# Minibinder substitutions against ribosomal protein bL17

The target, large ribosomal subunit protein bL17: MRHLVDHRKLGRTTPQRQALLKGLAVSLIRHGRIQTTLPKAKELKRLADKLVTWGKAGTLSARRAARRFINDRDVLTKLFKELAPRFASRNGGYTRLLKLNFRYGDQAPLAFVEYLDNPVVPIKKKTPKKSK

The starting design, an 84-residue minibinder: DAELERVLISIQRYDVAVMKMAQEFGDTENYQKFADKLEALNRYYERNKGGPEALAVLRRIRAEERAEYLIAKRKFAALRAALQ

Predicted structure:
């Protein structure tokens, strides 16, 4: 059955690729949008939609499933308490992928992955970010 | 075709530039409008890139999107100046 193959696709990635995918998912939830290479963006989009499906369900089993990919407690809380409720009336298709044909040298094409219906937060100019 | 892709990229640059300006000021309406334009452009390109009219159509879209980009650029430049 093809759905069994699709069901296990994320579990067949190498540990290095799985760690990258988890990092991208955390960043996407934090910022609502990320830019990466097109192949990674396609993988991320599938996971990002599933994360919202789990967030909408809100059950203990859904939290456990999402935690396999989102280890950060604050990001997981944001997913379940803030992000997923925005999609209460939508069934699937919570993200979009925007391909960019620009490239830098031999790199793969870029793409944005973003959550739909997510407010754009303005960039603040009052206080420079402190850094070392 | 290299020319077709060059025209596509210039349109994509206009859309991304407006999206970035809109994000700076929290302008969700303009951000979503130009993200939608970018998505529709990409769909058109993928459906039509092998066809005989794609280059002429994209050149027309480029002119229209450049005009919209310049309007948006003026709006956000005025907003930026007002915050100084």
């Amino acid at each position: 059955m093809r759905h069994l193959v699709d069901h296990r696709k994320l579990g067949r990635t190498t540990p290095q690729r799985q760690a990258l995918l988890k990092g991208l998912a955390v960043s996407l939830i934090r910022h609502g949008r990320i830019q990466t290479t097109l192949p990674k963006a396609k993988e991320l989009k599938r996971l990002a939609d599933k994360l919202v499906t789990w967030g909408k369900a809100g059950t203990l089993s859904a939290r456990r499933a999402a935690r396999r990919f989102i280890n950060d407690r604050d990001v997981l809380t944001k997913l379940f308490k803030e992000l997923a409720p925005r999609f209460a009336s939508r069934n699937g298709g919570y993200t979009r992928l925007l391909k960019l044909n620009f490239r830098y040298g031999d790199q793969a094409p870029l793409a944005f992955v973003e959550y739909l219906d997510n407010p754009v937060v303005p960039i603040k100019k009052k206080t420079p970010k402190k850094s070392k | 075709d290299a020319e077709l892709e060059r025209v596509l990229i210039s349109i994509q640059r206009y859309d991304v530039a407006v999206m970035k300006m809109a994000q700076e000021f929290g302008d969700t309406e303009n951000y979503q409008k130009f993200a939608d334009k970018l998505e529709a452009l990409n769909r058109y390109y993928e459906r039509n890139k092998g066809g005989p009219e794609a280059l002429a159509v994209l050149r027309r879209i480029r002119a229209e999107e450049r005009a919209e980009y310049l309007i948006a650029k003026r709006k956000f430049a005025a907003l930026r100046a007002a915050l100084q």

The site on the target combines strand residues (R33, R96, L98, K99, F112, E114) with the loops around N101 and V120. From binder helix 1, E5, L8, I9, Q12 and R13 meet target N101 and F102, while Q23 and E24 reach the V120 loop. From binder helix 2, Y31 hydrogen-bonds to target R33 and E114, and D36 and E39 form salt bridges with target R96.

Nothing here is measured: all structures and binding outcomes are computed. Each mutant is made from the best design so far.

## Mutant 1

Q: Is L8H with G26W likely to harm binding?

A: Yes, the predicted harm is large. In helix 1, H8 rests against target N101 as leucine does, but binder E5 and Q12 lose their hydrogen bonds to that side chain. In a binder loop, W26 packs against target P122, which glycine only grazes. Either the lost bonds or the loss of a flexible glycine could be responsible.

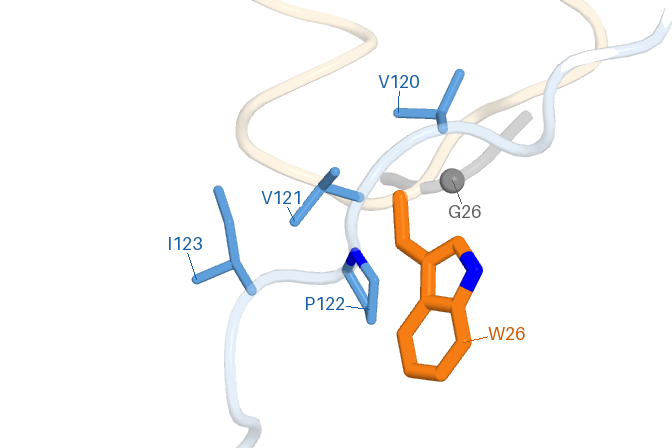
G26W beside target V120, V121, P122 and I123, with the old side chain gray, the new one orange and target residues blue. Throughout, dashed lines are the polar contacts of just the one model drawn; only those that persist from model to model count as bonds in the text.

## Mutant 2

Q: Does the A35F mutant bind less well than the best design so far?

A: Yes, it is predicted to bind less well. In helix 2, alanine lightly touches target R96, L98 and E114. Phenylalanine presses against all three, but binder Q12 loses its hydrogen bond to the target K99 backbone. The ring may be too bulky to let the rest of the binder settle.

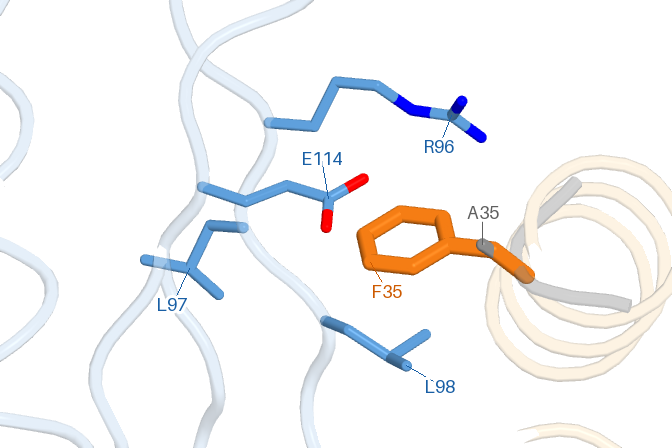
A35F with target R96, L97, L98 and E114.

## Mutant 3

Q: How does L8K with E24Q stack up against the best design so far?

A: It falls behind in predicted binding. Both positions are in helix 1. K8 still lies against target N101, but Q24 gives up the packing and backbone hydrogen bond with target I123. Binder E5 and E46 also lose their bonds to target N101 and K99, respectively. Both substitutions make the binder more positive, which may suit this basic target poorly.

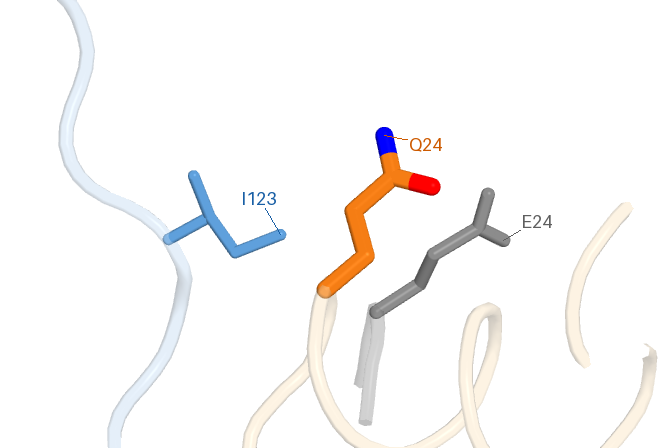
E24Q with target I123.

## Mutant 4

Q: What verdict would you give V16K with F25Y?

A: Very unfavourable; predicted binding drops sharply. In helix 1, V16 brushes target L100, F102 and F112, and F25 brushes target P122. The mutant cannot be placed reliably, so its contacts are unknown. A charged lysine facing that hydrophobic patch is a plausible cause, though the pair does not isolate it.

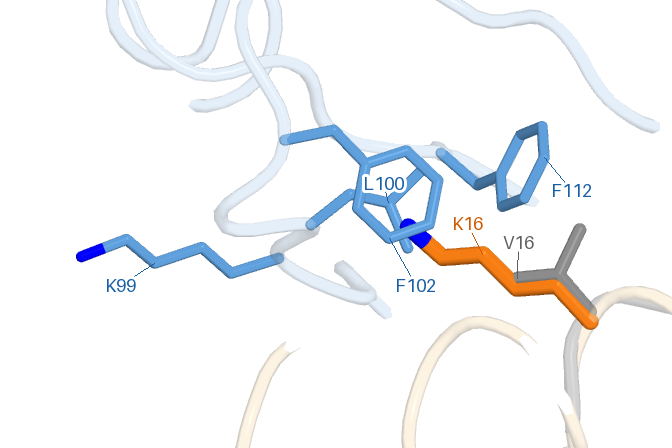
V16K laid onto the earlier design's pose, with target K99, L100, F102 and F112.

## Mutant 5

Q: Is it fair to say that Q12H with E24D outperforms the best design so far?

A: No, it is predicted to underperform badly, with no dependable binding position. In helix 1, Q12 hydrogen-bonds to the target backbone at K99 and N101 and to the N101 side chain, while E24 holds target I123. Histidine may be unable to reproduce glutamine's bonding geometry, although the shorter D24 could also contribute.

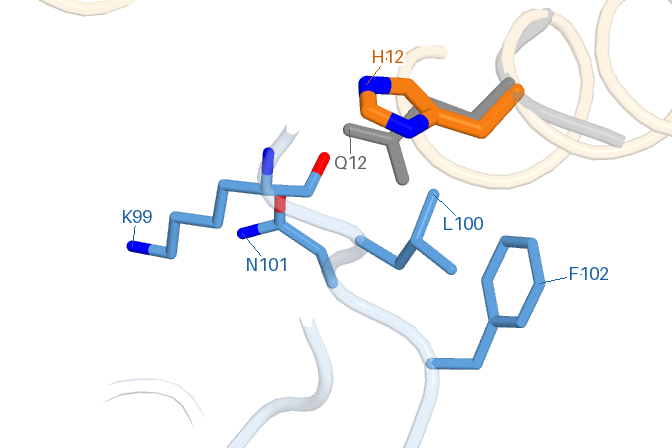
Q12H laid onto the earlier design's pose, with target K99, L100, N101 and F102.

## Mutant 6

Q: Is Q12E with V16A affinity-enhancing, affinity-reducing or affinity-neutral?

A: Strongly affinity-reducing in the prediction, and the pose is uncertain. Glutamate has the shape of Q12 but cannot donate hydrogen bonds to the target backbone. One helical turn away, alanine offers less than valine to the target's hydrophobic patch. Either loss could matter.

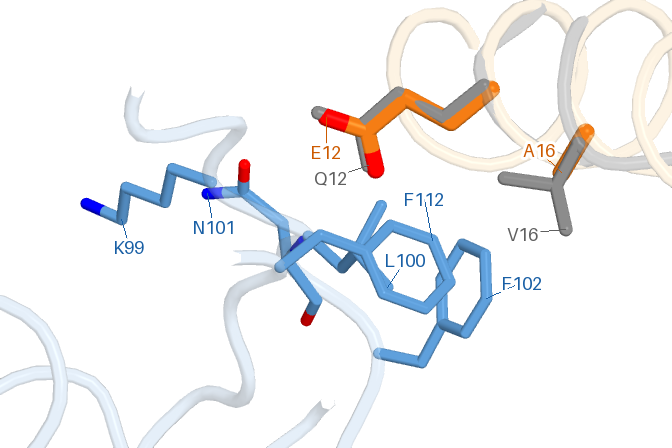
Q12E and V16A laid onto the earlier design's pose, with target K99 to F102 and F112.

## Mutant 7

Q: Is Q12F likely to harm binding?

A: Yes, severe harm is predicted, and no convincing pose emerges. Here a change at binder position 12 is enough on its own. Phenylalanine's ring cannot make glutamine's hydrogen bonds to target K99 and N101. Together with the histidine and glutamate mutants, this suggests that the site needs an amide able both to donate and to accept.

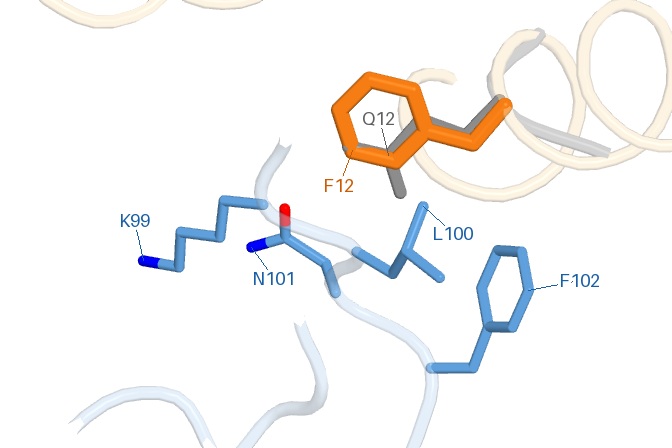
Q12F laid onto the earlier design's pose, with target K99 to F102.

## Mutant 8

Q: Does E5L with A22I bind less well than the best design so far?

A: Yes, modelled binding is weaker. In helix 1, L5 trades a hydrogen bond to target N101 for simple packing, and I22 loses alanine's faint contact with target V120. New packing elsewhere, on target L100 and P119, does not compensate. The polar N101 may prefer a polar partner at binder position 5.

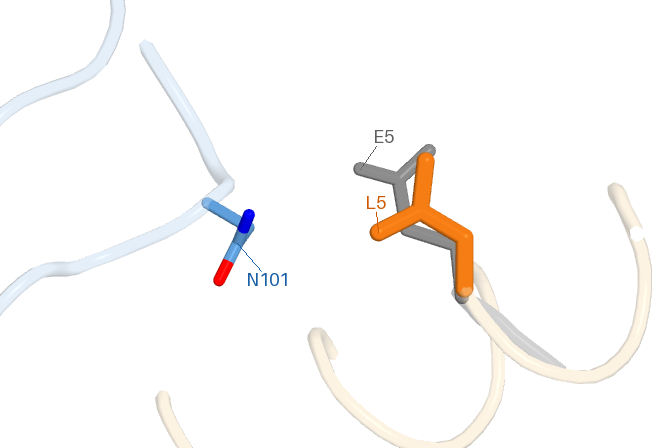
E5L with target N101.

## Mutant 9

Q: How does I9Y with E39Q compare with the best design so far?

A: It is far behind in predicted binding. In helix 1, Y9 keeps isoleucine's contacts with target N101 and F102 and adds R103, but binder E5 and Q12 each lose a hydrogen bond. In helix 2, Q39 touches target R96 and L98 but lacks the charge for the R96 salt bridge. Crowding and the missing charge may both count.

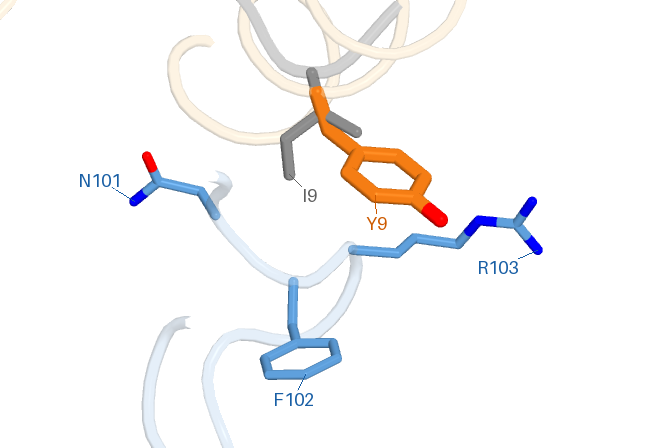
I9Y with target N101, F102 and R103.

## Mutant 10

Q: What is your verdict on A35N?

A: Very unfavourable; computed binding falls steeply, and the binder's placement becomes unreliable. A35 sits just within reach of target R96, L98 and E114. Asparagine may force a larger, polar group into that gap without repaying the cost of shedding its water.

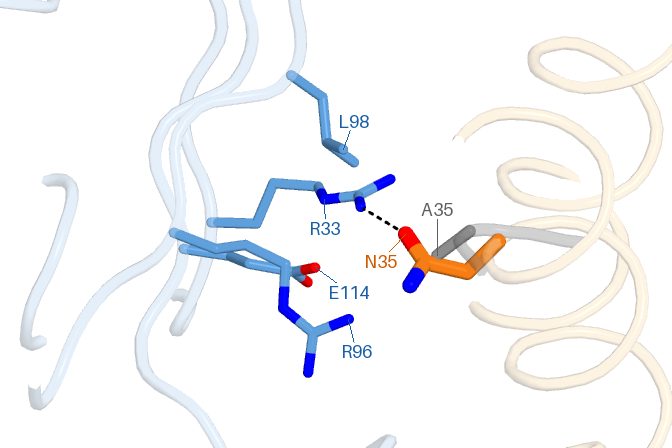
A35N laid onto the earlier design's pose, with target R33, R96, L98 and E114.

## Mutant 11

Q: Would you say that F25M outperforms the best design so far?

A: No, predicted binding is on par, and the substitution is not kept. F25 in helix 1 only skims target P122, and methionine makes no lasting target contact. Binder Q12, V16 and L38 gain packing on target L100 without clear benefit. The ring seems to contribute little.

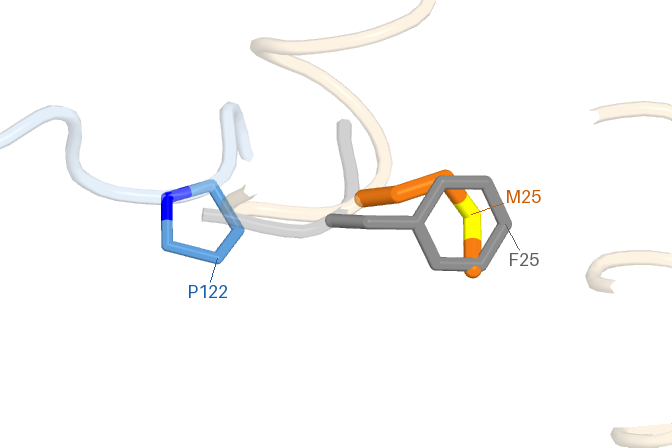
F25M with target P122.

## Mutant 12

Q: Does V16Y with F25V enhance affinity, reduce it or leave it unchanged?

A: It greatly reduces predicted affinity. Y16 reaches beyond valine's patch to hydrogen-bond with target R33 and E114, while V25 loses touch with target P122. The binder shifts, and its E5, L8 and I9 lose contacts with target N101 or F102. The large tyrosine may win its bonds by displacing helix 1, though V25 cannot be ruled out.

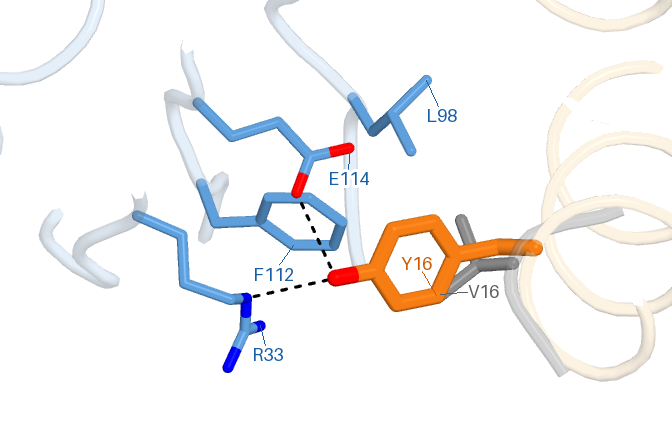
V16Y with target R33, L98, F112 and E114, the old binder laid onto the new pose.

## Mutant 13

Q: Is A35Q likely to be harmful to binding?

A: Yes, it is predicted to be very harmful. Unlike alanine, Q35 hydrogen-bonds to target R96 and E114, but the salt bridges from binder D36 to target R96 and from binder E46 to target K99 disappear. Phenylalanine, asparagine and glutamine all trail alanine, suggesting a tight spot where polar bulk is especially costly.

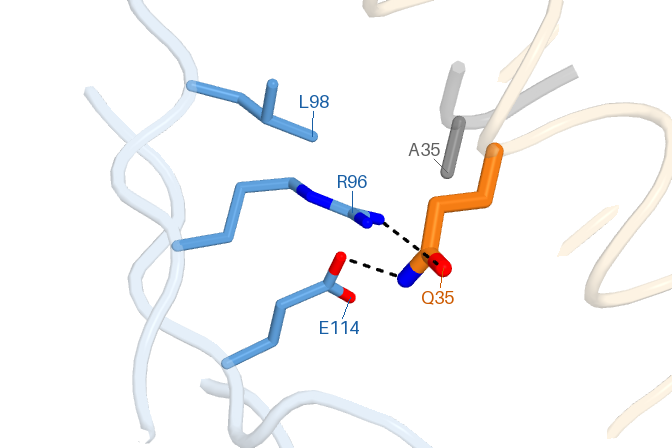
A35Q with target R96, L98 and E114.

## Mutant 14

Q: Does the M19E mutant bind less well than the best design so far?

A: Yes, weaker binding is expected, so the starting design still stands. In helix 1, methionine's light touch on target L98 gives way to a salt bridge with target R33. The pose moves, however, and binder Q12, T28 and Y31 lose hydrogen bonds to target K99, V120 and R33, respectively. The new bridge apparently costs more than it supplies.

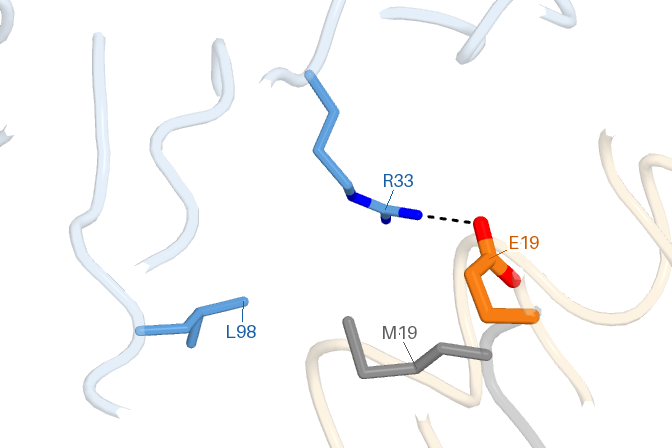
M19E with target R33 and L98.

## Mutant 15

Q: How does K20N stack up against the best design so far?

A: It comes out ahead in predicted binding and is carried forward. K20 in helix 1 has no stable target contact, whereas N20 hydrogen-bonds to target R33. Binder Q12 also gains packing on target L100. The neutral amide plausibly helps by accepting a bond from arginine while removing a like charge from its neighbourhood.

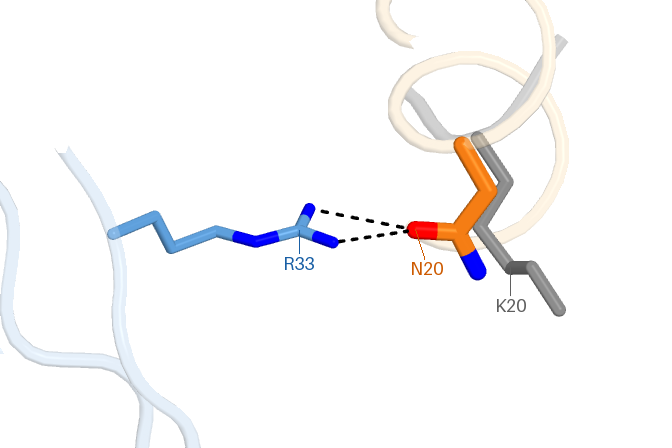
K20N with target R33.

## Mutant 16

Q: What verdict would you give M19F?

A: Unfavourable; predicted binding goes down relative to the K20N design. There, M19 in helix 1 rests against target F112. Phenylalanine keeps that contact and adds target R33, and binder V16 gains packing on target L100. These contacts do not explain the decline.

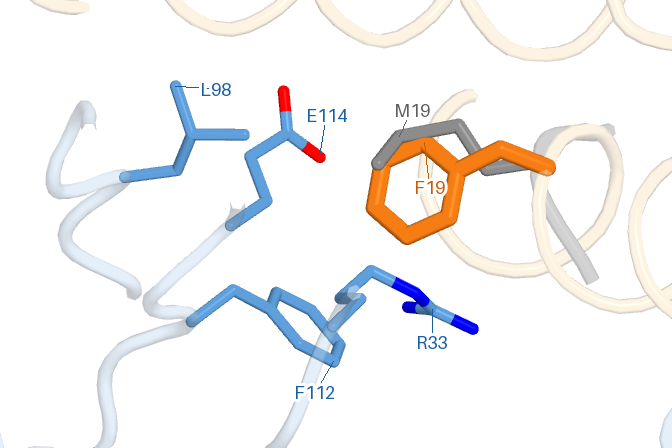
M19F with target R33, L98, F112 and E114.

## Mutant 17

Q: Is it fair to say that Q23N outperforms the best design so far?

A: No, it is predicted to underperform. In the K20N design, Q23 in helix 1 lies against target V120 and I123 and hydrogen-bonds to the V121 backbone. Asparagine retains only the V120 contact. Being one carbon shorter, it probably cannot carry its amide far enough.

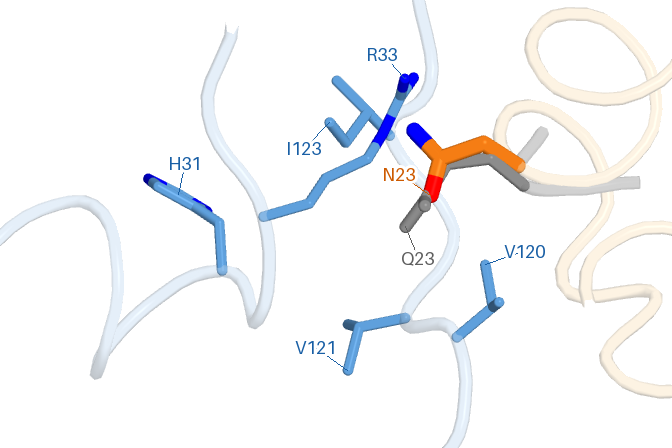
Q23N with target H31, R33, V120, V121 and I123.

## Mutant 18

Q: Is N20E with E24A affinity-enhancing, affinity-reducing or affinity-neutral?

A: Affinity-reducing, as modelled. E20 loses asparagine's hydrogen bond to target R33 and, despite its opposite charge, forms no lasting salt bridge. Binder position 24 only grazes target P122 and I123, both before and after. The lost bond is therefore the likelier cause, although the two substitutions are not separated.

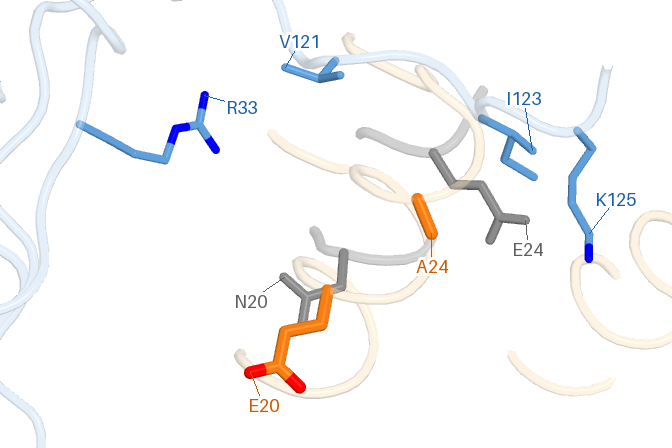
N20E and E24A with target R33, V121, I123 and K125.

## Mutant 19

Q: Is E24D with Y31N likely to harm binding?

A: No, the pair is predicted to help, and both are kept. In helix 2, N31 preserves tyrosine's hydrogen bonds to target R33 and E114 and its contact with V120, but no longer packs against the first two. D24 in helix 1 stays peripheral, near target P122. Binder M19 gains packing and a backbone hydrogen bond with target R33, and binder V16 settles against target L100, while binder Q32 loses its bond to target R96. The smaller N31 may let helix 1 draw closer, but the credit belongs to the pair.

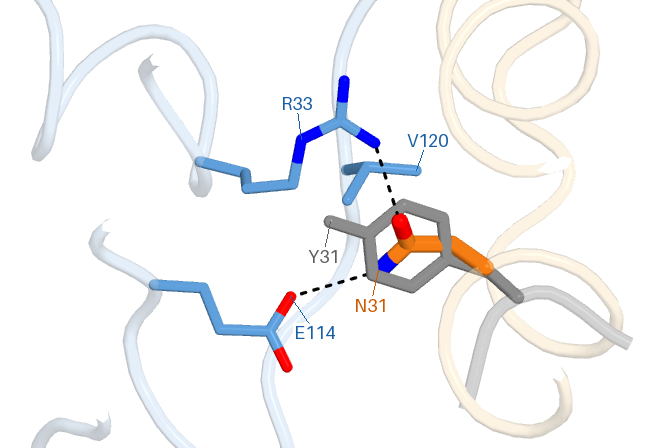
Y31N with target R33, E114 and V120.

## The final design

The best design overall carries K20N, E24D and Y31N. It is predicted to bind far better than the start, with a confidently modelled interface.

Its sequence: DAELERVLISIQRYDVAVMNMAQDFGDTENNQKFADKLEALNRYYERNKGGPEALAVLRRIRAEERAEYLIAKRKFAALRAALQ

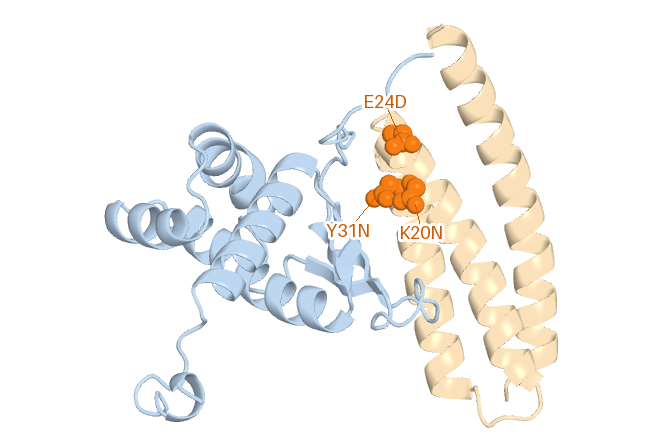
The whole final complex, with the target pale blue, the binder pale orange and the side chains that differ from the start as orange spheres.

## What this target wants from a binder

At the target's N101 loop, the predictions favour glutamine at binder position 12, supported by a hydrogen bond from E5 and packing from L8, I9 and R13. The hydrophobic patch of target L100, F102 and F112 appears to suit a modest nonpolar side chain such as binder V16, with M19 alongside.

Around target R33, the predictions favour neutral amides of suitable length: asparagine at binder positions 20 and 31, and the longer glutamine at 23, which also reaches the V120 loop. Along helix 2, they favour keeping acidic D36 and E39 against target R96, nonpolar L38 against target L98 and L100, and a small alanine at 35. Binder T28 and N42 add hydrogen bonds to the target backbone.

The predictions argue against replacing binder Q12, enlarging A35, shortening Q23, or putting glutamate or phenylalanine at 19. Paired substitutions also cast doubt on charge or bulk at 16. A new contact is best judged by what it does to the whole interface, since several mutants gain a bond locally, lose others elsewhere and are predicted to bind less well.